# A nanobody against a Parabacteroides RelE/ParE family toxin

The target is a type II toxin-antitoxin system RelE/ParE family toxin from Parabacteroides.

Target sequence: MTYTVIWLEKAKTAFEQQKNWYLNTMGRHAAKKFTDAILKDADRLAKSPHLGQIEPILEDLPERYRSLVCGKHFKLVYFIEETTIYIVAIRDCRQSPGKLREII

Starting nanobody, numbered sequentially along the chain: QVKLQESGGGLVQPGESLTLSCAVSVRHFFLWTLGWYRQAPGKQREMVASIDKGGKTTYLDSVKGRFTVSRDNTKNTVKLQMNSLKPEDTAIYYCNAKRLTPKPELDYWGQGTQVTVSS

Predicted structure:
Amino acid sequence: MTYTVIWLEKAKTAFEQQKNWYLNTMGRHAAKKFTDAILKDADRLAKSPHLGQIEPILEDLPERYRSLVCGKHFKLVYFIEETTIYIVAIRDCRQSPGKLREII
Amino acid sequence: QVKLQESGGGLVQPGESLTLSCAVSVRHFFLWTLGWYRQAPGKQREMVASIDKGGKTTYLDSVKGRFTVSRDNTKNTVKLQMNSLKPEDTAIYYCNAKRLTPKPELDYWGQGTQVTVSS
């Protein structure tokens, strides 16, 4: 069974901002490489929704958020509702865990 | 902190209209089922109108055609337009928000707003 993947607005915005950062800093090839890697891992979630680990800093929340590490330094933060995956954030794994709670 | 706050109640004459509004402070509002319930003195609380995450509405038979429930996922509000009000519509009206998935199910209520239709 293949789940529907929906990017919530804050996650879309963060993804576009990160794509633009690569484009402006490292050029078109780097931006495409980043984009393709993220979209490939989002497609993997559609087929394997529980692939990401339960996100420990958000365990007290009822959504049961998960994270999938993607690309070299990023993670997709998401939750599952019925047969839909909602991507709520894309984050650099090196950033403070406390900030994650602010952006979801 | 979950917070539901109703507004728009008051005293009106039969045949008049009121609009109730409820501001709903919940995470991912678009996934919640919103509703309006009412309770008259000495009676059980009853569902008046409900709107699910897909926008499907359900109404108490006695208010069909007179009341309309709507939601604004941008402002996180649910509204009840009440037209052709009758004395039997007099009650405290409660905003309700339910999240049926994921488990456990969540169910929150506002404090209520009084609607009085004079006889």
């Amino acid at each position: 069974m293949t789940y529907t993947v929906i990017w919530l607005e804050k996650a879309k915005t963060a993804f576009e901002q990160q794509k633009n950062w690569y484009l402006n800093t490292m050029g078109r090839h780097a931006a495409k490489k980043f984009t393709d890697a993220i979209l490939k891992d989002a497609d993997r979630l559609a087929k394997s929704p529980h692939l990401g680990q339960i996100e420990p800093i958000l365990e007290d929340l009822p959504e049961r958020y998960r994270s999938l590490v993607c690309g070299k330094h990023f993670k997709l933060v998401y939750f599952i509702e019925e047969t839909t995956i909602y991507i709520v954030a894309i984050r650099d794994c090196r950033q403070s865990p406390g900030k994650l709670r602010e952006i979801i | 902190q979950v917070k539901l706050q109703e507004s728009g109640g008051g005293l009106v004459q039969p045949g008049e209209s009121l609009t109730l509004s409820c501001a709903v402070s919940v995470r991912h509002f678009f996934l919640w089922t919103l509703g309006w319930y009412r309770q008259a003195p000495g009676k059980q609380r009853e569902m008046v109108a409900s709107i699910d995450k897909g926008g499907k509405t359900t109404y108490l038979d006695s208010v069909k055609g007179r009341f309309t429930v709507s939601r604004d996922n941008t402002k996180n509000t649910v509204k009840l337009q009440m037209n052709s009000l009758k004395p039997e519509d007099t009650a405290i009206y409660y905003c309700n928000a339910k999240r049926l998935t994921p488990k456990p199910e969540l169910d929150y209520w506002g404090q209520g707003t009084q609607v009085t239709v004079s006889s």

Nothing here was measured: every structure and outcome is a computed prediction.

## CDR2 and the target's glutamates

The modeled complex suggests that Gly54Glu leaves binding about unchanged. Neither glycine nor glutamate at this CDR2 position makes a lasting contact with the target, so the starting design remains the current lead.

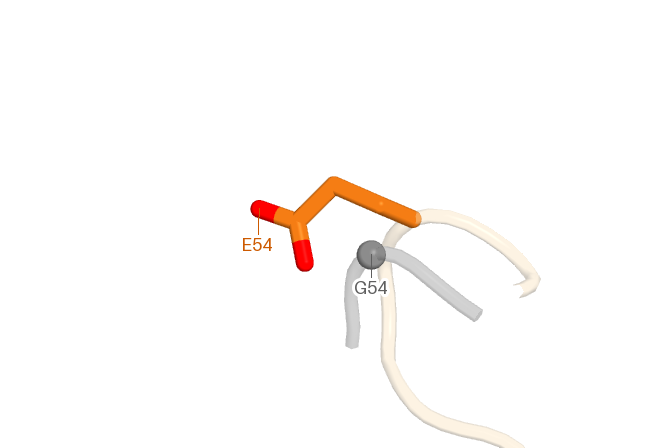
Gly54Glu, with no target residue close enough to draw; close-ups show old side chains in gray, new ones in orange and target residues in blue. These views use one predicted model apiece and draw its polar contacts as dashes; the text goes by what most predictions agree on, which may be fewer bonds.

Given Arg27Lys + Arg99Tyr, the variant is expected to fall short of the current lead. The binder's Arg27, in CDR1, lies against the target's Leu61 and forms a salt bridge with Glu63, while its Arg99, in CDR3, bridges the target's Glu63 and Glu81. The variant cannot be placed reliably. Losing a positive charge beside these glutamates is a plausible cause, but the replacements are not separated here.

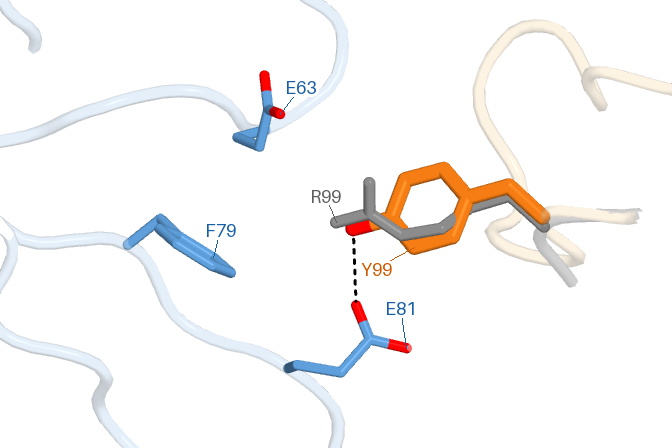
Arg99Tyr with the target's Glu63, Phe79 and Glu81.

Once Lys56Ser + Pro102Ala is in the sequence, predicted affinity is higher. Position 56 in CDR2 has no steady contact either way. In CDR3, Pro102 only grazes the target's Pro62 and Glu63, whereas Ala102 makes a backbone hydrogen bond to the target's Glu81, and the binder's Thr101 now rests against the target's Glu82. Removing proline frees a backbone NH, which may explain the gain, though the serine could contribute. Both replacements are carried forward.

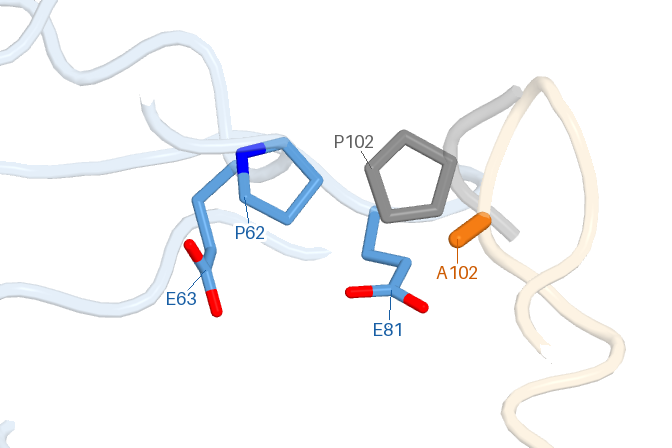
Pro102Ala with the target's Pro62, Glu63 and Glu81.

## CDR1 and the tip of CDR3

Carrying His28Phe + Trp32Tyr, the binder is predicted to bind better than the current lead. His28 in CDR1 touches the target's Glu63 and Phe79 and hydrogen-bonds to its Tyr65. Phenylalanine gives up that bond but stays in contact with those residues and also reaches the target's Leu8 and Val88, a largely nonpolar site suited to a nonpolar ring. The binder's Arg27 loses its salt bridge, and its position 32 makes no steady contact before or after. The contacts point to Phe28, but the replacements arrive together, and both are kept.

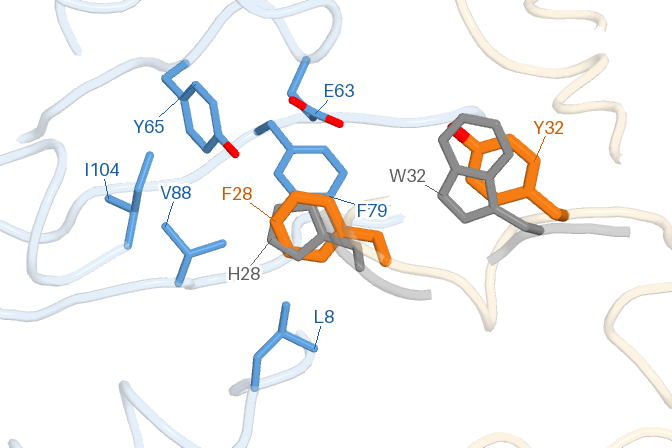
His28Phe + Trp32Tyr with target residues including Leu8, Tyr65, Phe79 and Val88.

Leu31Pro + Thr101His pushes predicted binding sharply downward. In the current lead, CDR1's Leu31 sits against the target's Phe79 and Tyr86, and CDR3's Thr101 hydrogen-bonds to the target's Glu81 and touches Glu82. The variant has no trustworthy pose. Proline could distort CDR1 and histidine could crowd the glutamates, so either may be responsible.

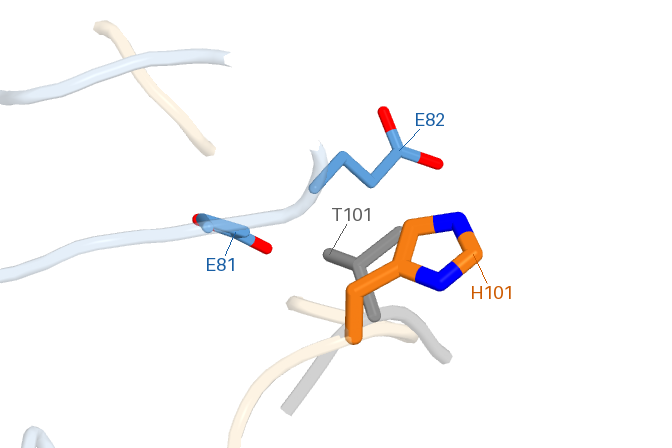
Thr101His with the target's Glu81 and Glu82.

The model suggests that Pro104Ala tightens binding greatly. This CDR3 proline only brushes the target's Arg64, and alanine makes no steady contact, so the effect appears indirect. The binder's Thr101 leaves the target's Glu81 and Glu82 and hydrogen-bonds to the backbone of its Pro62, while the binder's Lys103 gains hydrogen bonds to the target backbone at Glu59 and Leu61. Removing the rigid ring probably lets CDR3 settle along this target loop. The variant becomes the current lead.

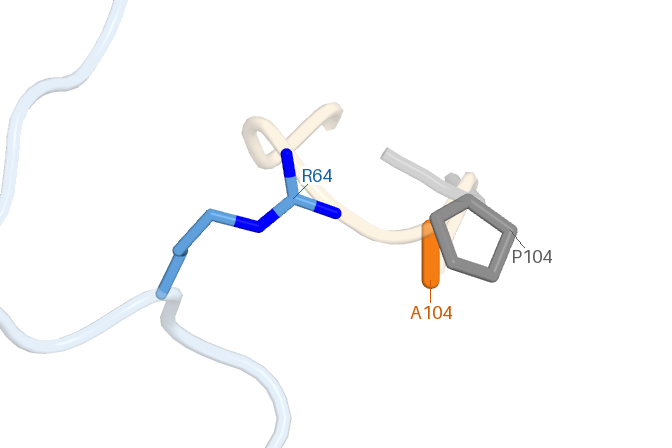
Pro104Ala with the target's Arg64.

## The binder's Arg99 and nearby CDR1 residues

With Phe30Leu + Arg99Thr, binding is expected to fall far below that of the current lead. Phe30 in CDR1 lies against the target's Leu8 and Tyr86, whereas leucine touches Glu81 and Tyr86. Thr99 meets only the target's Pro62 and cannot supply arginine's salt bridges. The whole pose shifts: the binder's Leu31 moves off the target's Tyr86, and its Lys53 loses a salt bridge to the target's Glu82. The loss cannot be pinned on one replacement.

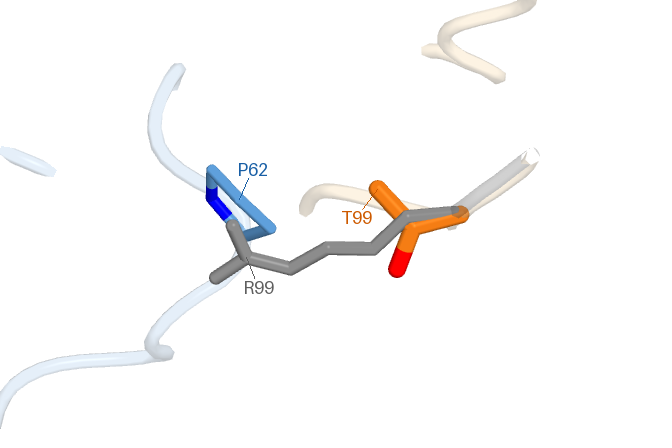
Arg99Thr with the target's Pro62, the old binder laid onto the new pose.

When Arg99Tyr goes in alone, computed affinity is much lower. Tyrosine still touches and hydrogen-bonds to the target's Glu81, but contact with Glu63 and the salt bridges are gone. A neutral hydrogen-bond donor seems a poor substitute for a positive group spanning these carboxylates, and Arg99 stays.

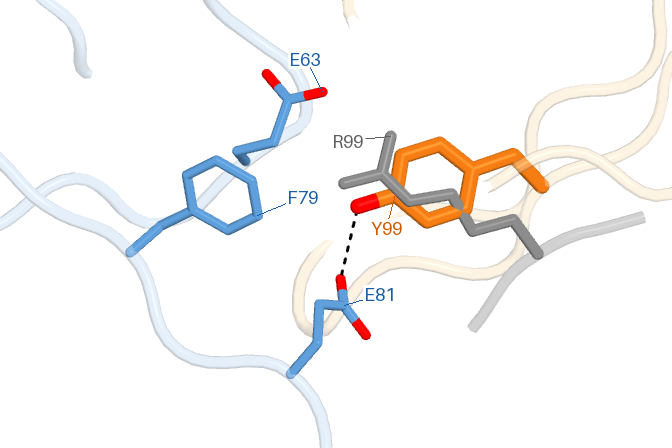
Arg99Tyr with the target's Glu63, Phe79 and Glu81.

Bearing Leu31Tyr, the binder is severely impaired in predicted binding. Leucine fits against the rings of the target's Phe79 and Tyr86, while the tyrosine variant yields no dependable pose. The site may not accommodate a larger, more polar side chain, though there are no new contacts to check this against.

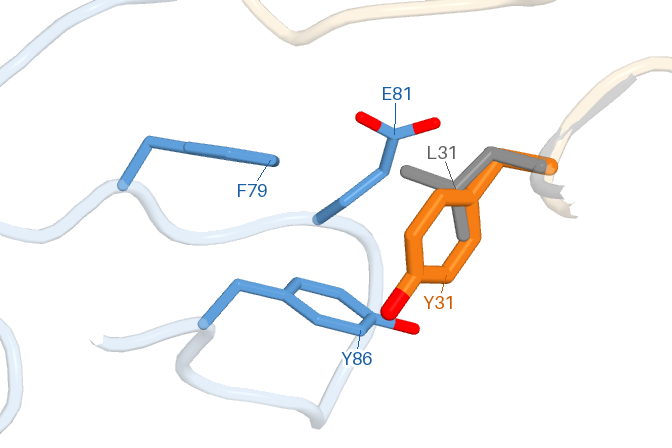
Leu31Tyr with the target's Phe79, Glu81 and Tyr86, the variant laid onto the earlier design's pose.

## The target's strand face and its rim

Phe28Asn + Phe30Pro drives predicted binding steeply down. Asn28 hydrogen-bonds to the target's Glu63 and Tyr65 and touches Phe79, but misses Leu8 and Val88. Pro30 makes no steady contact, leaving the target's Leu8 and Tyr86 without their phenylalanine partner, and the binder's Lys53 loses its salt bridge. The new polar bonds apparently do not make up for the lost nonpolar contact.

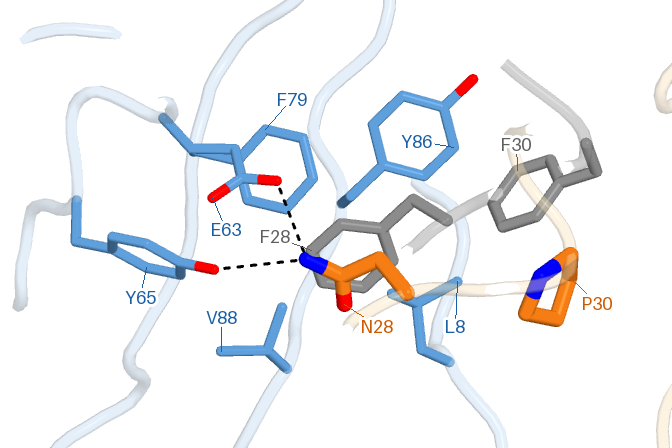
Phe28Asn + Phe30Pro with target residues including Leu8, Tyr65, Phe79 and Tyr86.

The modeled complex indicates that Phe28Leu + Phe30Pro loosens binding greatly. Leu28 keeps the target's Glu63 and Phe79 but does not reach Leu8 or Val88, and Pro30 again holds nothing. The binder's Arg27 and Lys53 also let go of the target's Ile104 and Glu82, respectively. Keeping position 28 nonpolar does not rescue the pair, although the shared proline prevents a clean reading of that position.

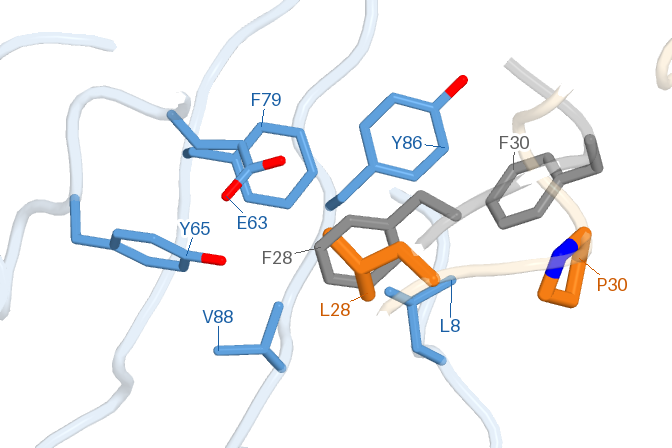
Phe28Leu + Phe30Pro with target residues including Leu8, Phe79, Tyr86 and Val88.

Given Phe28His, the variant is expected to bind less well than the current lead. Histidine recovers the hydrogen bond to the target's Tyr65 but loses Leu8 and Val88. This reversion isolates position 28 and supports a real contribution from phenylalanine to the earlier gain. Filling the nonpolar site seems to be worth more than the hydrogen bond.

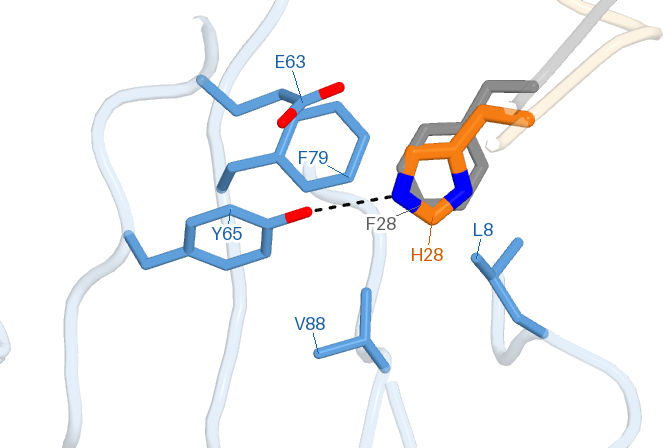
Phe28His with the target's Leu8, Glu63, Tyr65, Phe79 and Val88.

Once Phe28Val + Leu31His is introduced, predicted affinity is far lower. Both original side chains lean on the target's Phe79, and the variant cannot be positioned with confidence. A shorter residue at 28 and a more polar one at 31 could each erode that hydrophobic cluster.

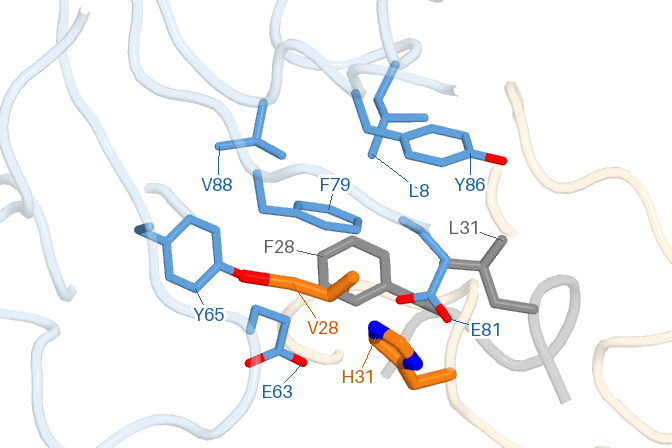
Phe28Val + Leu31His with target residues including Phe79, Tyr86 and Val88.

Carrying Phe28Asn + Phe30Met, the binder is predicted to be much weaker than the current lead. Asn28 repeats its hydrogen bonds to the target's Glu63 and Tyr65, again missing Leu8 and Val88. Met30 retains the target's Leu8 but not Tyr86, and the binder's Lys53 loses its salt bridge. The asparagine variants thus fare badly with or without proline at 30.

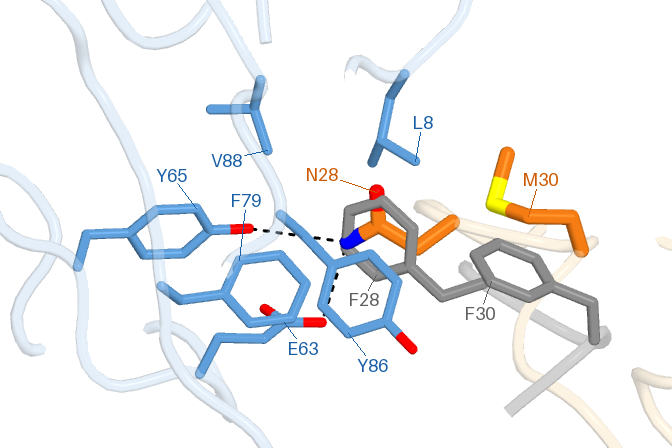
Phe28Asn + Phe30Met with target residues including Leu8, Tyr65, Tyr86 and Val88.

Phe30Ile + Arg99Pro sends computed binding a long way down. It removes both the ring against the target's Leu8 and Tyr86 and the charge between its Glu63 and Glu81, and no reliable pose emerges. This fits the other losses involving the binder's Arg99, but says little about isoleucine itself.

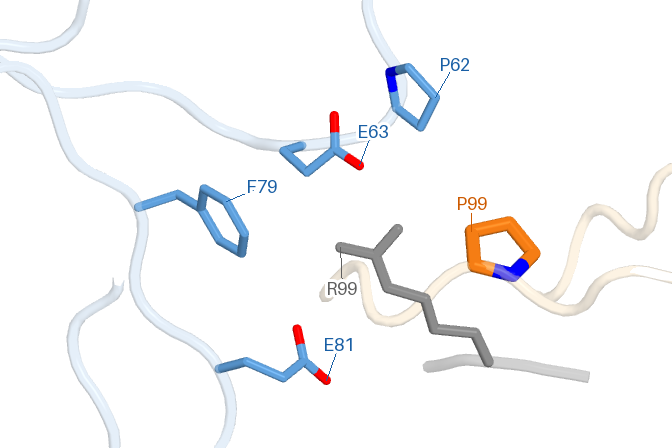
Arg99Pro with the target's Pro62, Glu63, Phe79 and Glu81.

Modeling suggests that Phe28Trp + Thr101Val weakens binding substantially. Tryptophan keeps phenylalanine's contacts, reaches the target's Ile104 and hydrogen-bonds to its Tyr65. Val101 still touches the target's Pro62 but has no hydroxyl to bond to its backbone, and the binder's Lys103 loses its hydrogen bond to the target's Leu61. A loosened CDR3 could explain the result, although strain from the larger ring cannot be excluded.

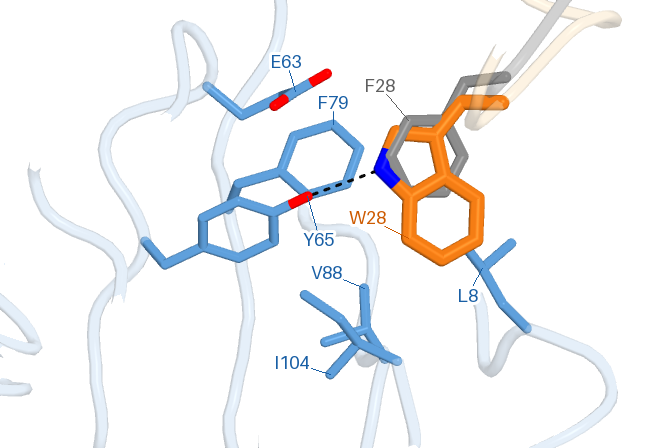
Phe28Trp with target residues including Leu8, Tyr65, Phe79, Val88 and Ile104.

With Leu31Ile + Lys53Arg, the variant is expected to trail the current lead. Isoleucine touches the target's Phe79 and Tyr86 just as leucine does. In CDR2, arginine trades lysine's salt bridge with the target's Glu82 for a hydrogen bond to Tyr86. That trade may be the cost, but isoleucine's different branching could also matter.

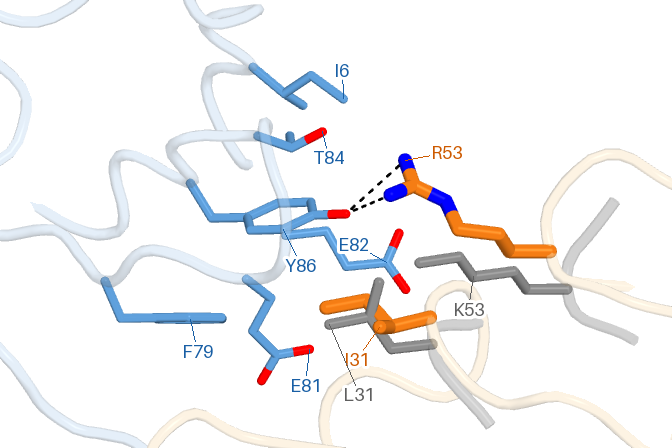
Leu31Ile + Lys53Arg with target residues including Phe79, Glu82 and Tyr86.

## What this target wants

The best design carries His28Phe + Trp32Tyr + Lys56Ser + Pro102Ala + Pro104Ala. Its interface is modeled with confidence, and it is predicted to bind far better than the starting nanobody.

Final sequence: QVKLQESGGGLVQPGESLTLSCAVSVRFFFLYTLGWYRQAPGKQREMVASIDKGGSTTYLDSVKGRFTVSRDNTKNTVKLQMNSLKPEDTAIYYCNAKRLTAKAELDYWGQGTQVTVSS

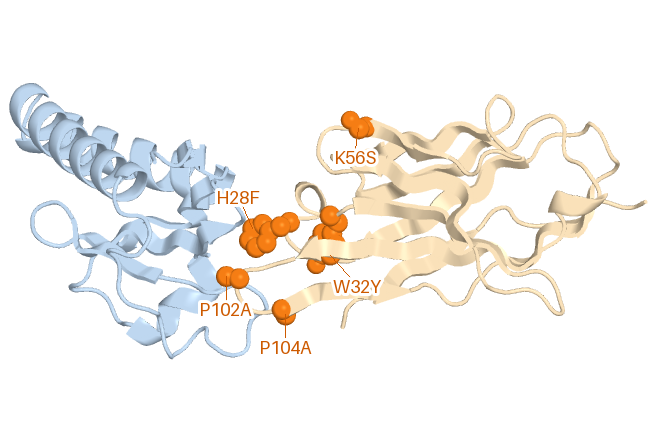
The whole final complex, with the target in pale blue, the binder in pale orange and side chains that differ from the start as orange spheres.

The predictions favor a hydrophobic CDR1 over the target's Leu8, Phe79, Tyr86 and Val88. That means phenylalanine at binder position 28, leucine at 31 and probably phenylalanine at 30, which was only ever changed alongside another residue. Smaller or more polar residues at 28, and tyrosine at 31, are best avoided.

Beside this patch, the predictions favor positive charge: the binder's Arg99 between the target's Glu63 and Glu81 and, less certainly, its Lys53 against Glu82. Every variant that gives up Arg99 is predicted to bind worse.

Along the target's loop from Glu59 to Arg64, they favor a CDR3 that can hydrogen-bond to the backbone through Thr101 and Lys103, with the lysine also pairing with the target's Glu59. Alanine is preferred to proline at binder position 104, and probably at 102. Binder positions 32, 54 and 56 make no steady contact and show no clear preference of their own.